Design review: a helical minibinder for a DUF2267 protein

A phenylalanine near the start of the target chain is the most distinctive feature of this site, lying among other aromatic side chains and several acidic ones. The target was a DUF2267 domain-containing protein from Carbonactinospora thermoautotrophica, and the binder was an 80-residue minibinder. All structures and binding effects described here came from computation, and none was measured.

Target sequence: MEYFDFVQRVARRTGLDFDSAEGVAVATLRTLADRLSPQEARQLLAQLPGELRGSVPVTRGVNPLDPQAFVCQVAETEHADRETAREHVQAVFTVVRETVSESEMAEVFEALGQEWTDLLGWRAKPHLG

Starting design: SAEFQARLVVRKLKKQIRQLKRRLRRVRDRRKRRAVRKALKFARKGLRELQRALRTGRVDVRVVQEIFRIASLLYAEAMQ

Predicted structure:
């Protein structure tokens, strides 16, 4: 997905202007990169618009955030309340799901775990073939 | 619009150039310094090209997007 299309989709889902939507996307992606292993984060970022990579550093460690702690960290980064940050996280993950391959998204879900289902609205991957 | 994207990329390139200049002052490693200089050279050239396009009213959206894509990849390498 092209960079402008990615940010525009986040803007539409959040009701934000373009610059604010980019900031929201970056806040969630940075927190996600911290939650994933360095290898998992690099694989994910390789399928996202390259224009965002300079804003999303890959760290050496894994910060083991659960879904609530993840949203709190995003809220702190955005200087927003948790309800607003939760909506932003959901919007960004939806656009990420539209951008990356189904197999990459499945790997992200496996890395996060089943407790993320309520936050992200994901169903367990069907084993139908 | 092409003009909206060009004006946004001009703003982004100016920010990248400022940050690359700051990094060049801190980085001592010769390979890292080369990466920063390469990113700076491209970003400055791209900035001039887009500013010229905006002045003439001849903005090609594909050129705008390509400049920003390459500048941002070089920027990411320079910041590692």
């Amino acid at each position: 997905m092209e960079y402008f299309d990615f940010v525009q989709r986040v803007a539409r889902r959040t009701g934000l202007d373009f610059d604010s939507a980019e900031g929201v996307a970056v806040a969630t992606l940075r927190t996600l990169a911290d939650r994933l292993s360095p290898q998992e984060a690099r694989q994910l970022l390789a399928q996202l618009p390259g224009e965002l990579r300079g804003s999303v550093p890959v760290t050496r460690g894994v910060n083991p955030l659960d879904p609530q702690a993840f949203v709190c960290q995003v809220a702190e980064t955005e200087h927003a309340d948790r309800e607003t940050a939760r909506e932003h996280v959901q919007a960004v993950f939806t656009v990420v799901r539209e951008t990356v391959s189904e197999s990459e998204m499945a790997e992200v879900f496996e890395a996060l775990g089943q407790e993320w289902t309520d936050l992200l609205g994901w169903r367990a991957k069907p084993h139908l073939g | 619009s092409a003009e909206f994207q060009a004006r946004l990329v001009v703003r982004k390139l100016k920010k990248q150039i400022r940050q690359l200049k700051r990094r060049l002052r801190r980085v001592r490693d010769r390979r890292k310094r080369r990466a920063v200089r390469k990113a700076l050279k491209f970003a400055r050239k791209g900035l001039r090209e887009l500013q010229r396009a905006l002045r003439t009213g001849r903005v090609d959206v594909r050129v705008v997007q390509e400049i920003f894509r390459i500048a941002s990849l070089l920027y990411a390498e320079a910041m590692q």

The starting design met the target with its first and third helices. On the first, binder Q5, L8 and V9 lay against target F4, while binder F4 and L8 rested on target F18. Binder R11 and K12 formed salt bridges with target D19 and E22, respectively. On the third helix, binder Q65 touched target E2 and F4, binder F68 fitted against target Y3, F4 and E51, and binder R69 and S72 also met E51. A script chose the substitutions, and each round was compared with the working design, the best found up to then.

The first round changed Q to N at position 65, and computed binding went down. The binder's glutamine had reached target E2 and F4, whereas the asparagine variant could not be placed on the target with confidence. Asparagine keeps the amide but is one carbon shorter, so lost reach may have been the cause.

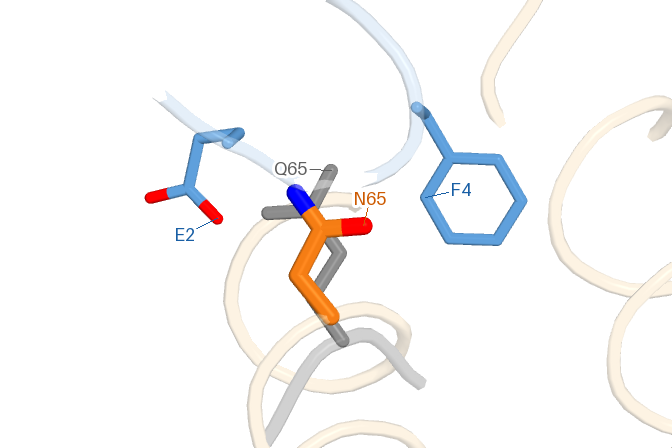
Q to N at position 65 beside target E2 and F4, with the old side chain in gray, the new one in orange and target residues in blue. Only one of the repeated predictions is pictured each time, with dashes for its possible hydrogen bonds; the text goes by what most predictions agree on, which may be fewer bonds.

Round two combined L to V at position 8, Q to L at 65, F to M at 68 and A to G at 76. Predicted affinity fell steeply, and no reliable binding geometry emerged. Binder L8, Q65 and F68 had all touched target F4, so much of the surface around that ring changed at once, though no single substitution could be blamed.

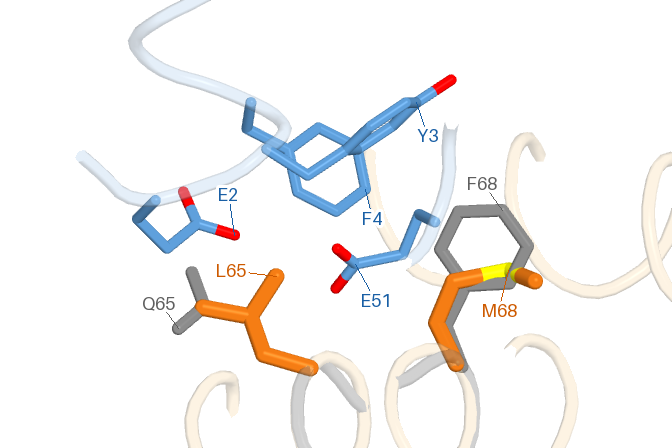
F to M at 68 and Q to L at 65, laid onto the earlier design's pose, with target E2, Y3, F4 and E51.

Round three tried L to F at position 8, Q to D at 65, F to V at 68 and A to E at 76. This variant was predicted to bind far worse, and its placement was uncertain. Aspartate may have been repelled by target E2, and valine could hardly cover the surface that binder F68 had spanned, but the round did not separate these possibilities.

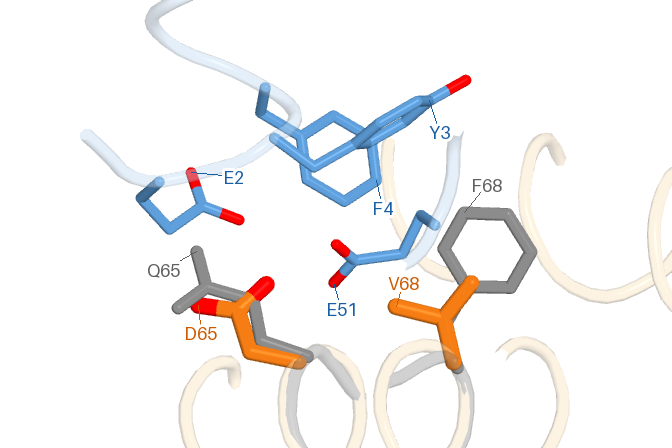
F to V at 68 and Q to D at 65, laid onto the earlier design's pose, with target E2, Y3, F4 and E51.

In round four, A to Y at position 76 came out ahead in the prediction. The alanine, late in the binder's third helix, had only grazed target G54. Tyrosine reached target R53, whose long side chain and flat charged end can suit an aromatic ring. That contact plausibly explained the gain, and Y76 entered the working design.

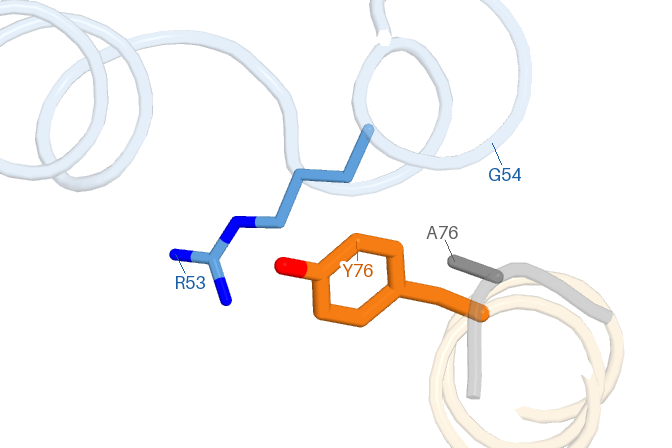
A to Y at position 76, with target R53 and G54.

Round five changed R to V at position 69, giving what was expected to be a weaker binder. In the working design the arginine only brushed target E51. Valine sat more closely against it, while binder Q65 gained a hydrogen bond to target E2 and binder Y76 gained contact with target G54. These added contacts did not explain the decline, and arginine stayed.

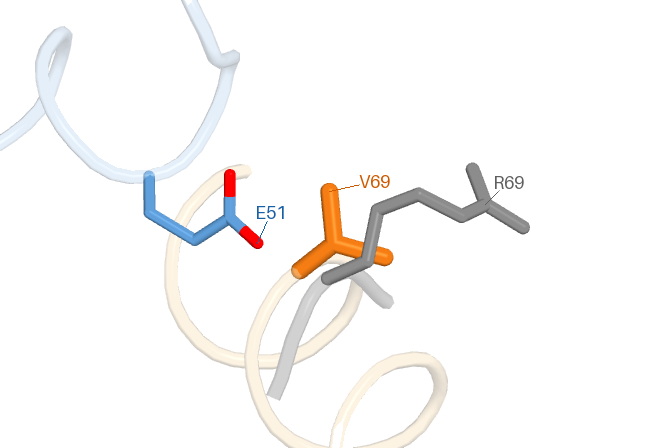
R to V at position 69, with target E51.

With Y to F at position 76 in round six, predicted affinity fell. Phenylalanine kept the contact with target R53 and added one with G54. The only chemical difference was the missing hydroxyl, which suggested that a ring here benefited from a polar tip, although no hydrogen bond was seen to support this. Tyrosine was retained.

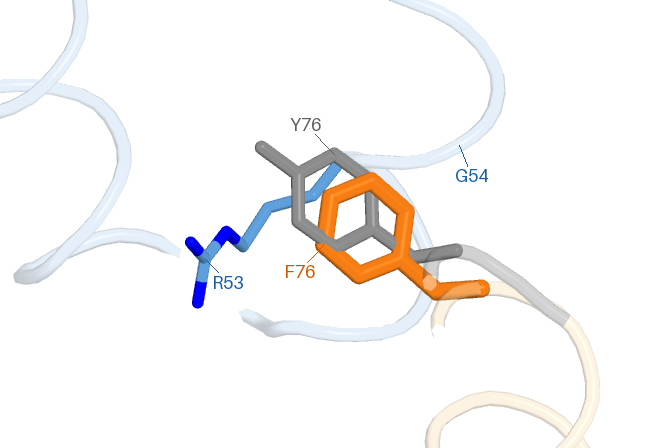
Y to F at position 76, with target R53 and G54.

Round seven made F to L at position 4, V to F at 9, Q to Y at 65 and R to I at 69. Computed binding dropped sharply, leaving no dependable model of the complex. The binder lost the ring that had rested on target F18, and gained bulky rings where V9 had met target F4 and Q65 had met target E2. Crowding was one possible cause.

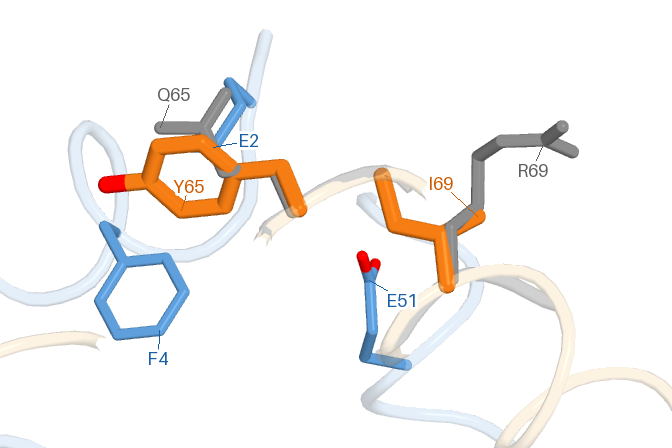
Q to Y at 65 and R to I at 69, laid onto the earlier design's pose, with target E2, F4 and E51.

Q to L at position 5, in round eight, came out behind in the prediction. Leucine lay against target F4 just as glutamine had. Elsewhere, binder Y76 picked up target G54, but binder F4 lost its contact with target F18. The more hydrophobic side chain may have shifted the first helix enough to part those two rings, and Q5 was kept.

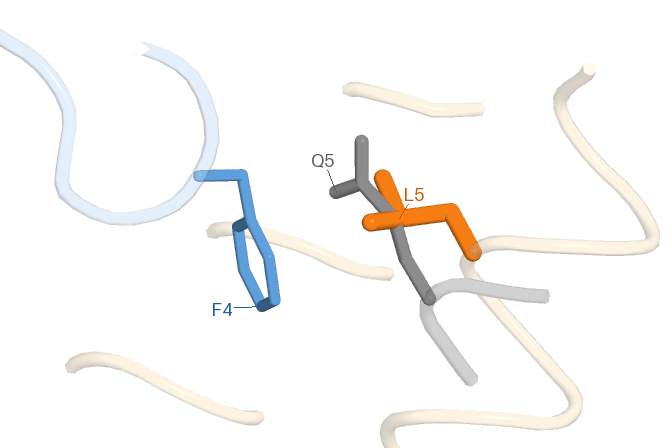
Q to L at position 5, with target F4.

Round nine changed L to H at position 8, and predicted affinity rose substantially. Leucine, on the binder's first helix, had offered only nonpolar contact to target F4 and F18. Histidine kept both and added hydrogen bonds to target D19 and E22. Its flat ring with polar nitrogens seemed well matched to a spot where aromatic and acidic residues meet. H8 joined the working design.

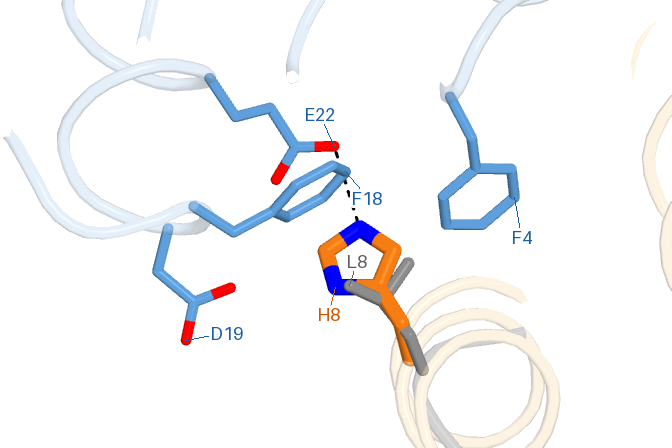
L to H at position 8, with target F4, F18, D19 and E22.

Round ten brought Q to E at position 65, R to F at 69, Y to W at 75 and Y to W at 76. The result was expected to be a much weaker binder. Phenylalanine lay against target G50 and E51, and the tryptophans kept the tyrosines' contacts, with target G54 at position 75 and target R53 at 76. The new glutamate, however, put a negative charge close to target E2. Repulsion was the most visible suspect, though it was not tested alone.

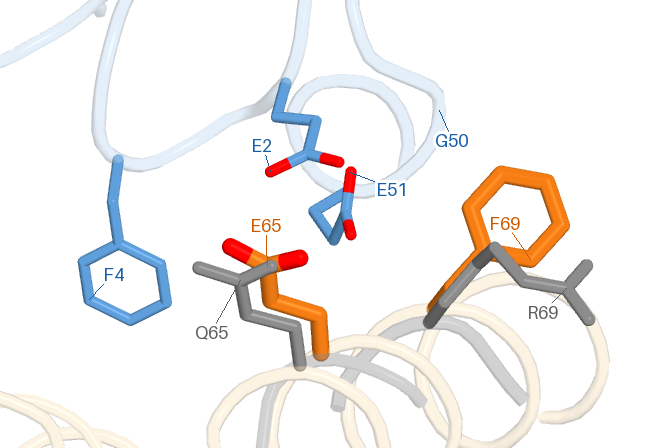
Q to E at 65 and R to F at 69, with target E2, F4, G50 and E51.

Round eleven combined E to Q at position 49, R to V at 69, L to I at 73 and Y to G at 76, and computed binding went up. Position 49, on the binder's second helix, had no lasting target contact before or after. Valine settled against target G50 and E51, isoleucine lightly touched target G50 and R53, and glycine gave up the tyrosine's packing for a glancing contact with R53 and G54. Binder Q65 gained a hydrogen bond to target E2, and the backbone of binder S72 formed one with the backbone of target G54.

Smaller side chains may have let the third helix approach more closely, offsetting the loss of the ring. Since valine at 69 had lowered predicted binding on its own in an earlier background, the gain could be credited only to the set. All four substitutions were carried forward.

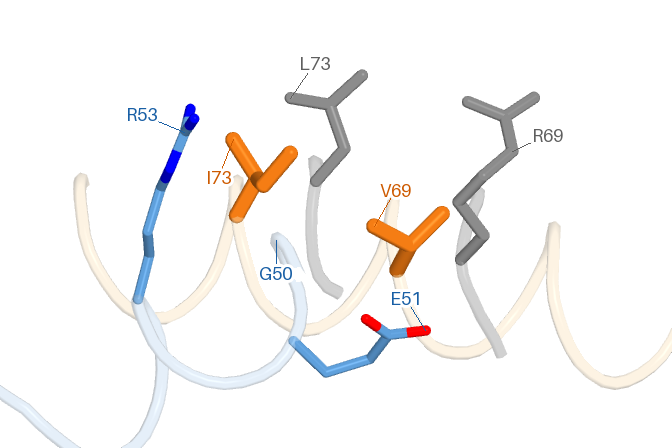
R to V at 69 and L to I at 73, with target G50, E51 and R53.

In round twelve, R to E at position 11, F to W at 68, I to V at 73 and G to R at 76 together came out far behind in the prediction. The variant had no trustworthy position on the target. Glutamate replaced the salt-bridge partner of target D19 with a like charge, tryptophan enlarged the ring beside target Y3 and F4, and arginine brought positive charge near target R53. Any of these could have contributed.

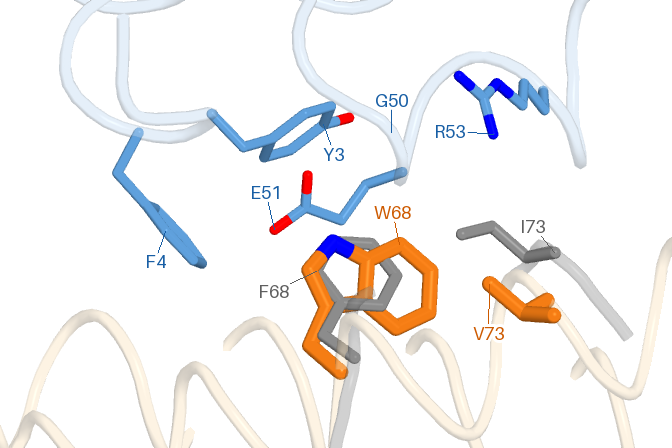
F to W at 68 and I to V at 73, with target Y3, F4, G50, E51 and R53.

Round thirteen tested Q to L at position 5, F to Q at 68, S to Y at 72 and Y to T at 75. Predicted affinity fell a long way, and the binding arrangement was unresolved. The binder lost the rings that had covered target Y3, F4 and E51 on one side and G54 on the other. Tyrosine may also have been too large at 72, where the backbones had been close enough to hydrogen bond.

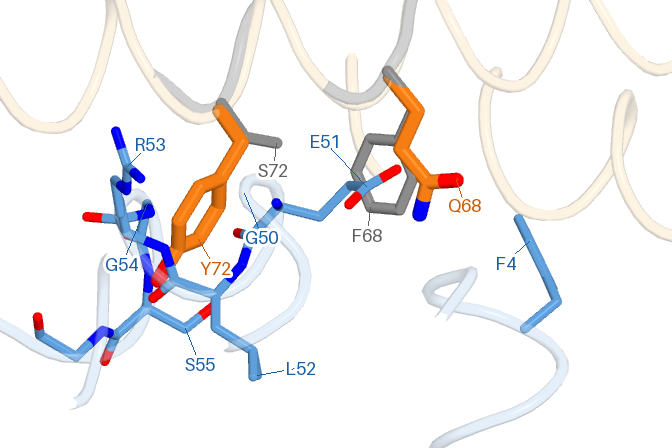
S to Y at 72 and F to Q at 68, laid onto the earlier design's pose, with target F4 and G50 through V56.

Round fourteen introduced R to Y at position 11, K to H at 12, V to P at 69 and I to L at 73. The design was predicted to bind much worse and could not be positioned reliably. It gave up the charged partners of target D19 and E22, and proline, which lacks a backbone hydrogen-bond donor, may have distorted the third helix opposite target G50 and E51.

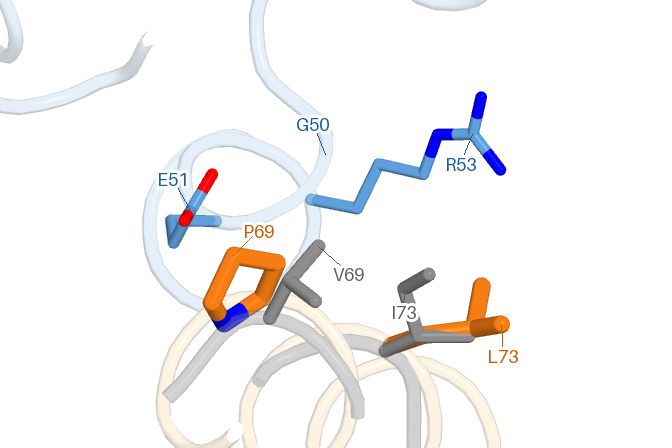
V to P at 69 and I to L at 73, laid onto the earlier design's pose, with target G50, E51 and R53.

Round fifteen made Q to R at position 16, V to T at 27, V to I at 36 and V to R at 69, and computed binding was essentially unchanged. Binder R16, on the first helix, newly skimmed target E51, G54 and S55. Positions 27, in a loop, and 36, on the second helix, still made no steady contact. Arginine at 69 kept target E51 but lost G50. The effects were either small or offsetting, and the working design stood.

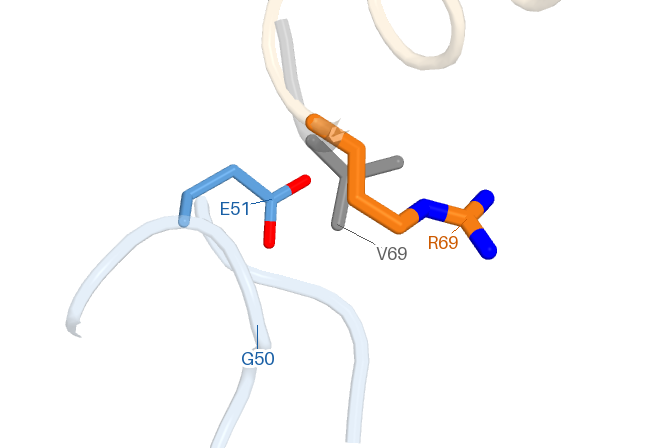
V to R at position 69, with target G50 and E51.

Round sixteen combined R to Y at position 11, F to M at 68, I to L at 73 and Y to W at 75. Computed binding went down heavily, with no credible placement on the target. The binder lost the arginine paired with target D19, and flexible methionine replaced the ring against target Y3, F4 and E51. Both losses were plausible causes, but neither was isolated.

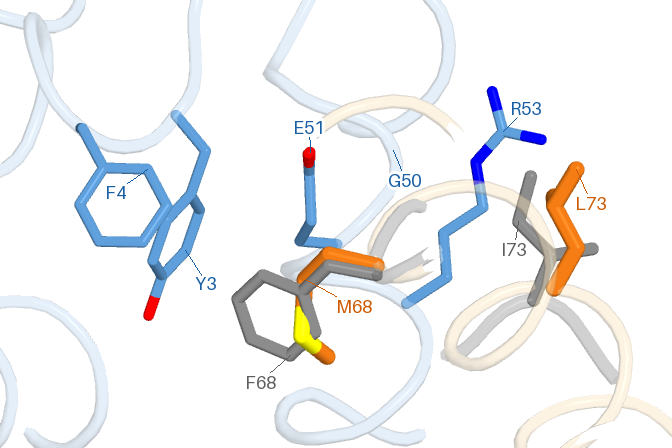
F to M at 68 and I to L at 73, laid onto the earlier design's pose, with target Y3, F4, G50, E51 and R53.

The best design overall was the one from round eleven. It differed from the start by L to H at position 8, E to Q at 49, R to V at 69, L to I at 73 and A to G at 76. It was expected to be a far stronger binder, and its interface was modelled with confidence. In that final model, binder H8 still lay against target F4 and F18 and hydrogen bonded to E22, though its bond to D19 was no longer evident.

Final design: SAEFQARHVVRKLKKQIRQLKRRLRRVRDRRKRRAVRKALKFARKGLRQLQRALRTGRVDVRVVQEIFVIASILYGEAMQ

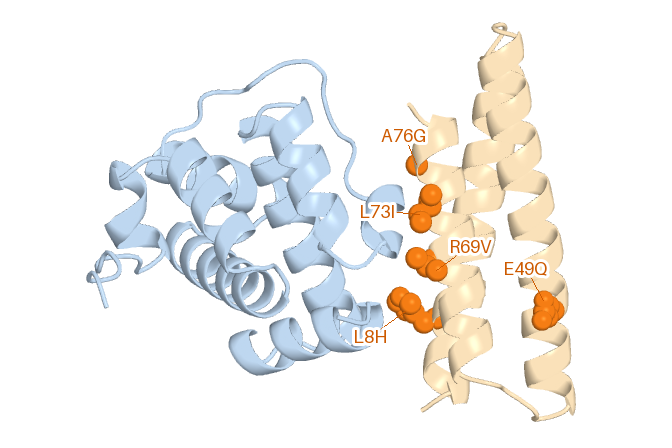
The whole final complex, with the target in pale blue, the binder in pale orange and side chains that differ from the start as orange spheres.

For this target, the predictions favored covering target F4 and F18 while meeting the neighboring acids with polar or positive groups. The clearest preference was histidine at binder position 8, which did both. Around it, the favored design kept F4 against target F18, Q5 and V9 against target F4, and R11 and K12 paired with target D19 and E22. On the third helix, it used a full-length neutral amide at 65 for target E2, phenylalanine at 68 for target Y3, F4 and E51, a small serine at 72 and tyrosine at 75 near target G54. Positions 69, 73 and 76 depended on context: tyrosine at 76 helped alone, yet valine, isoleucine and glycine, together with Q49, did better as a set.

The predictions argued against shortening Q65 or putting leucine at position 5. They also disfavored every variant that replaced F68, removed R11 or placed an acid at 65, although those substitutions always came with others and their individual costs remained unknown.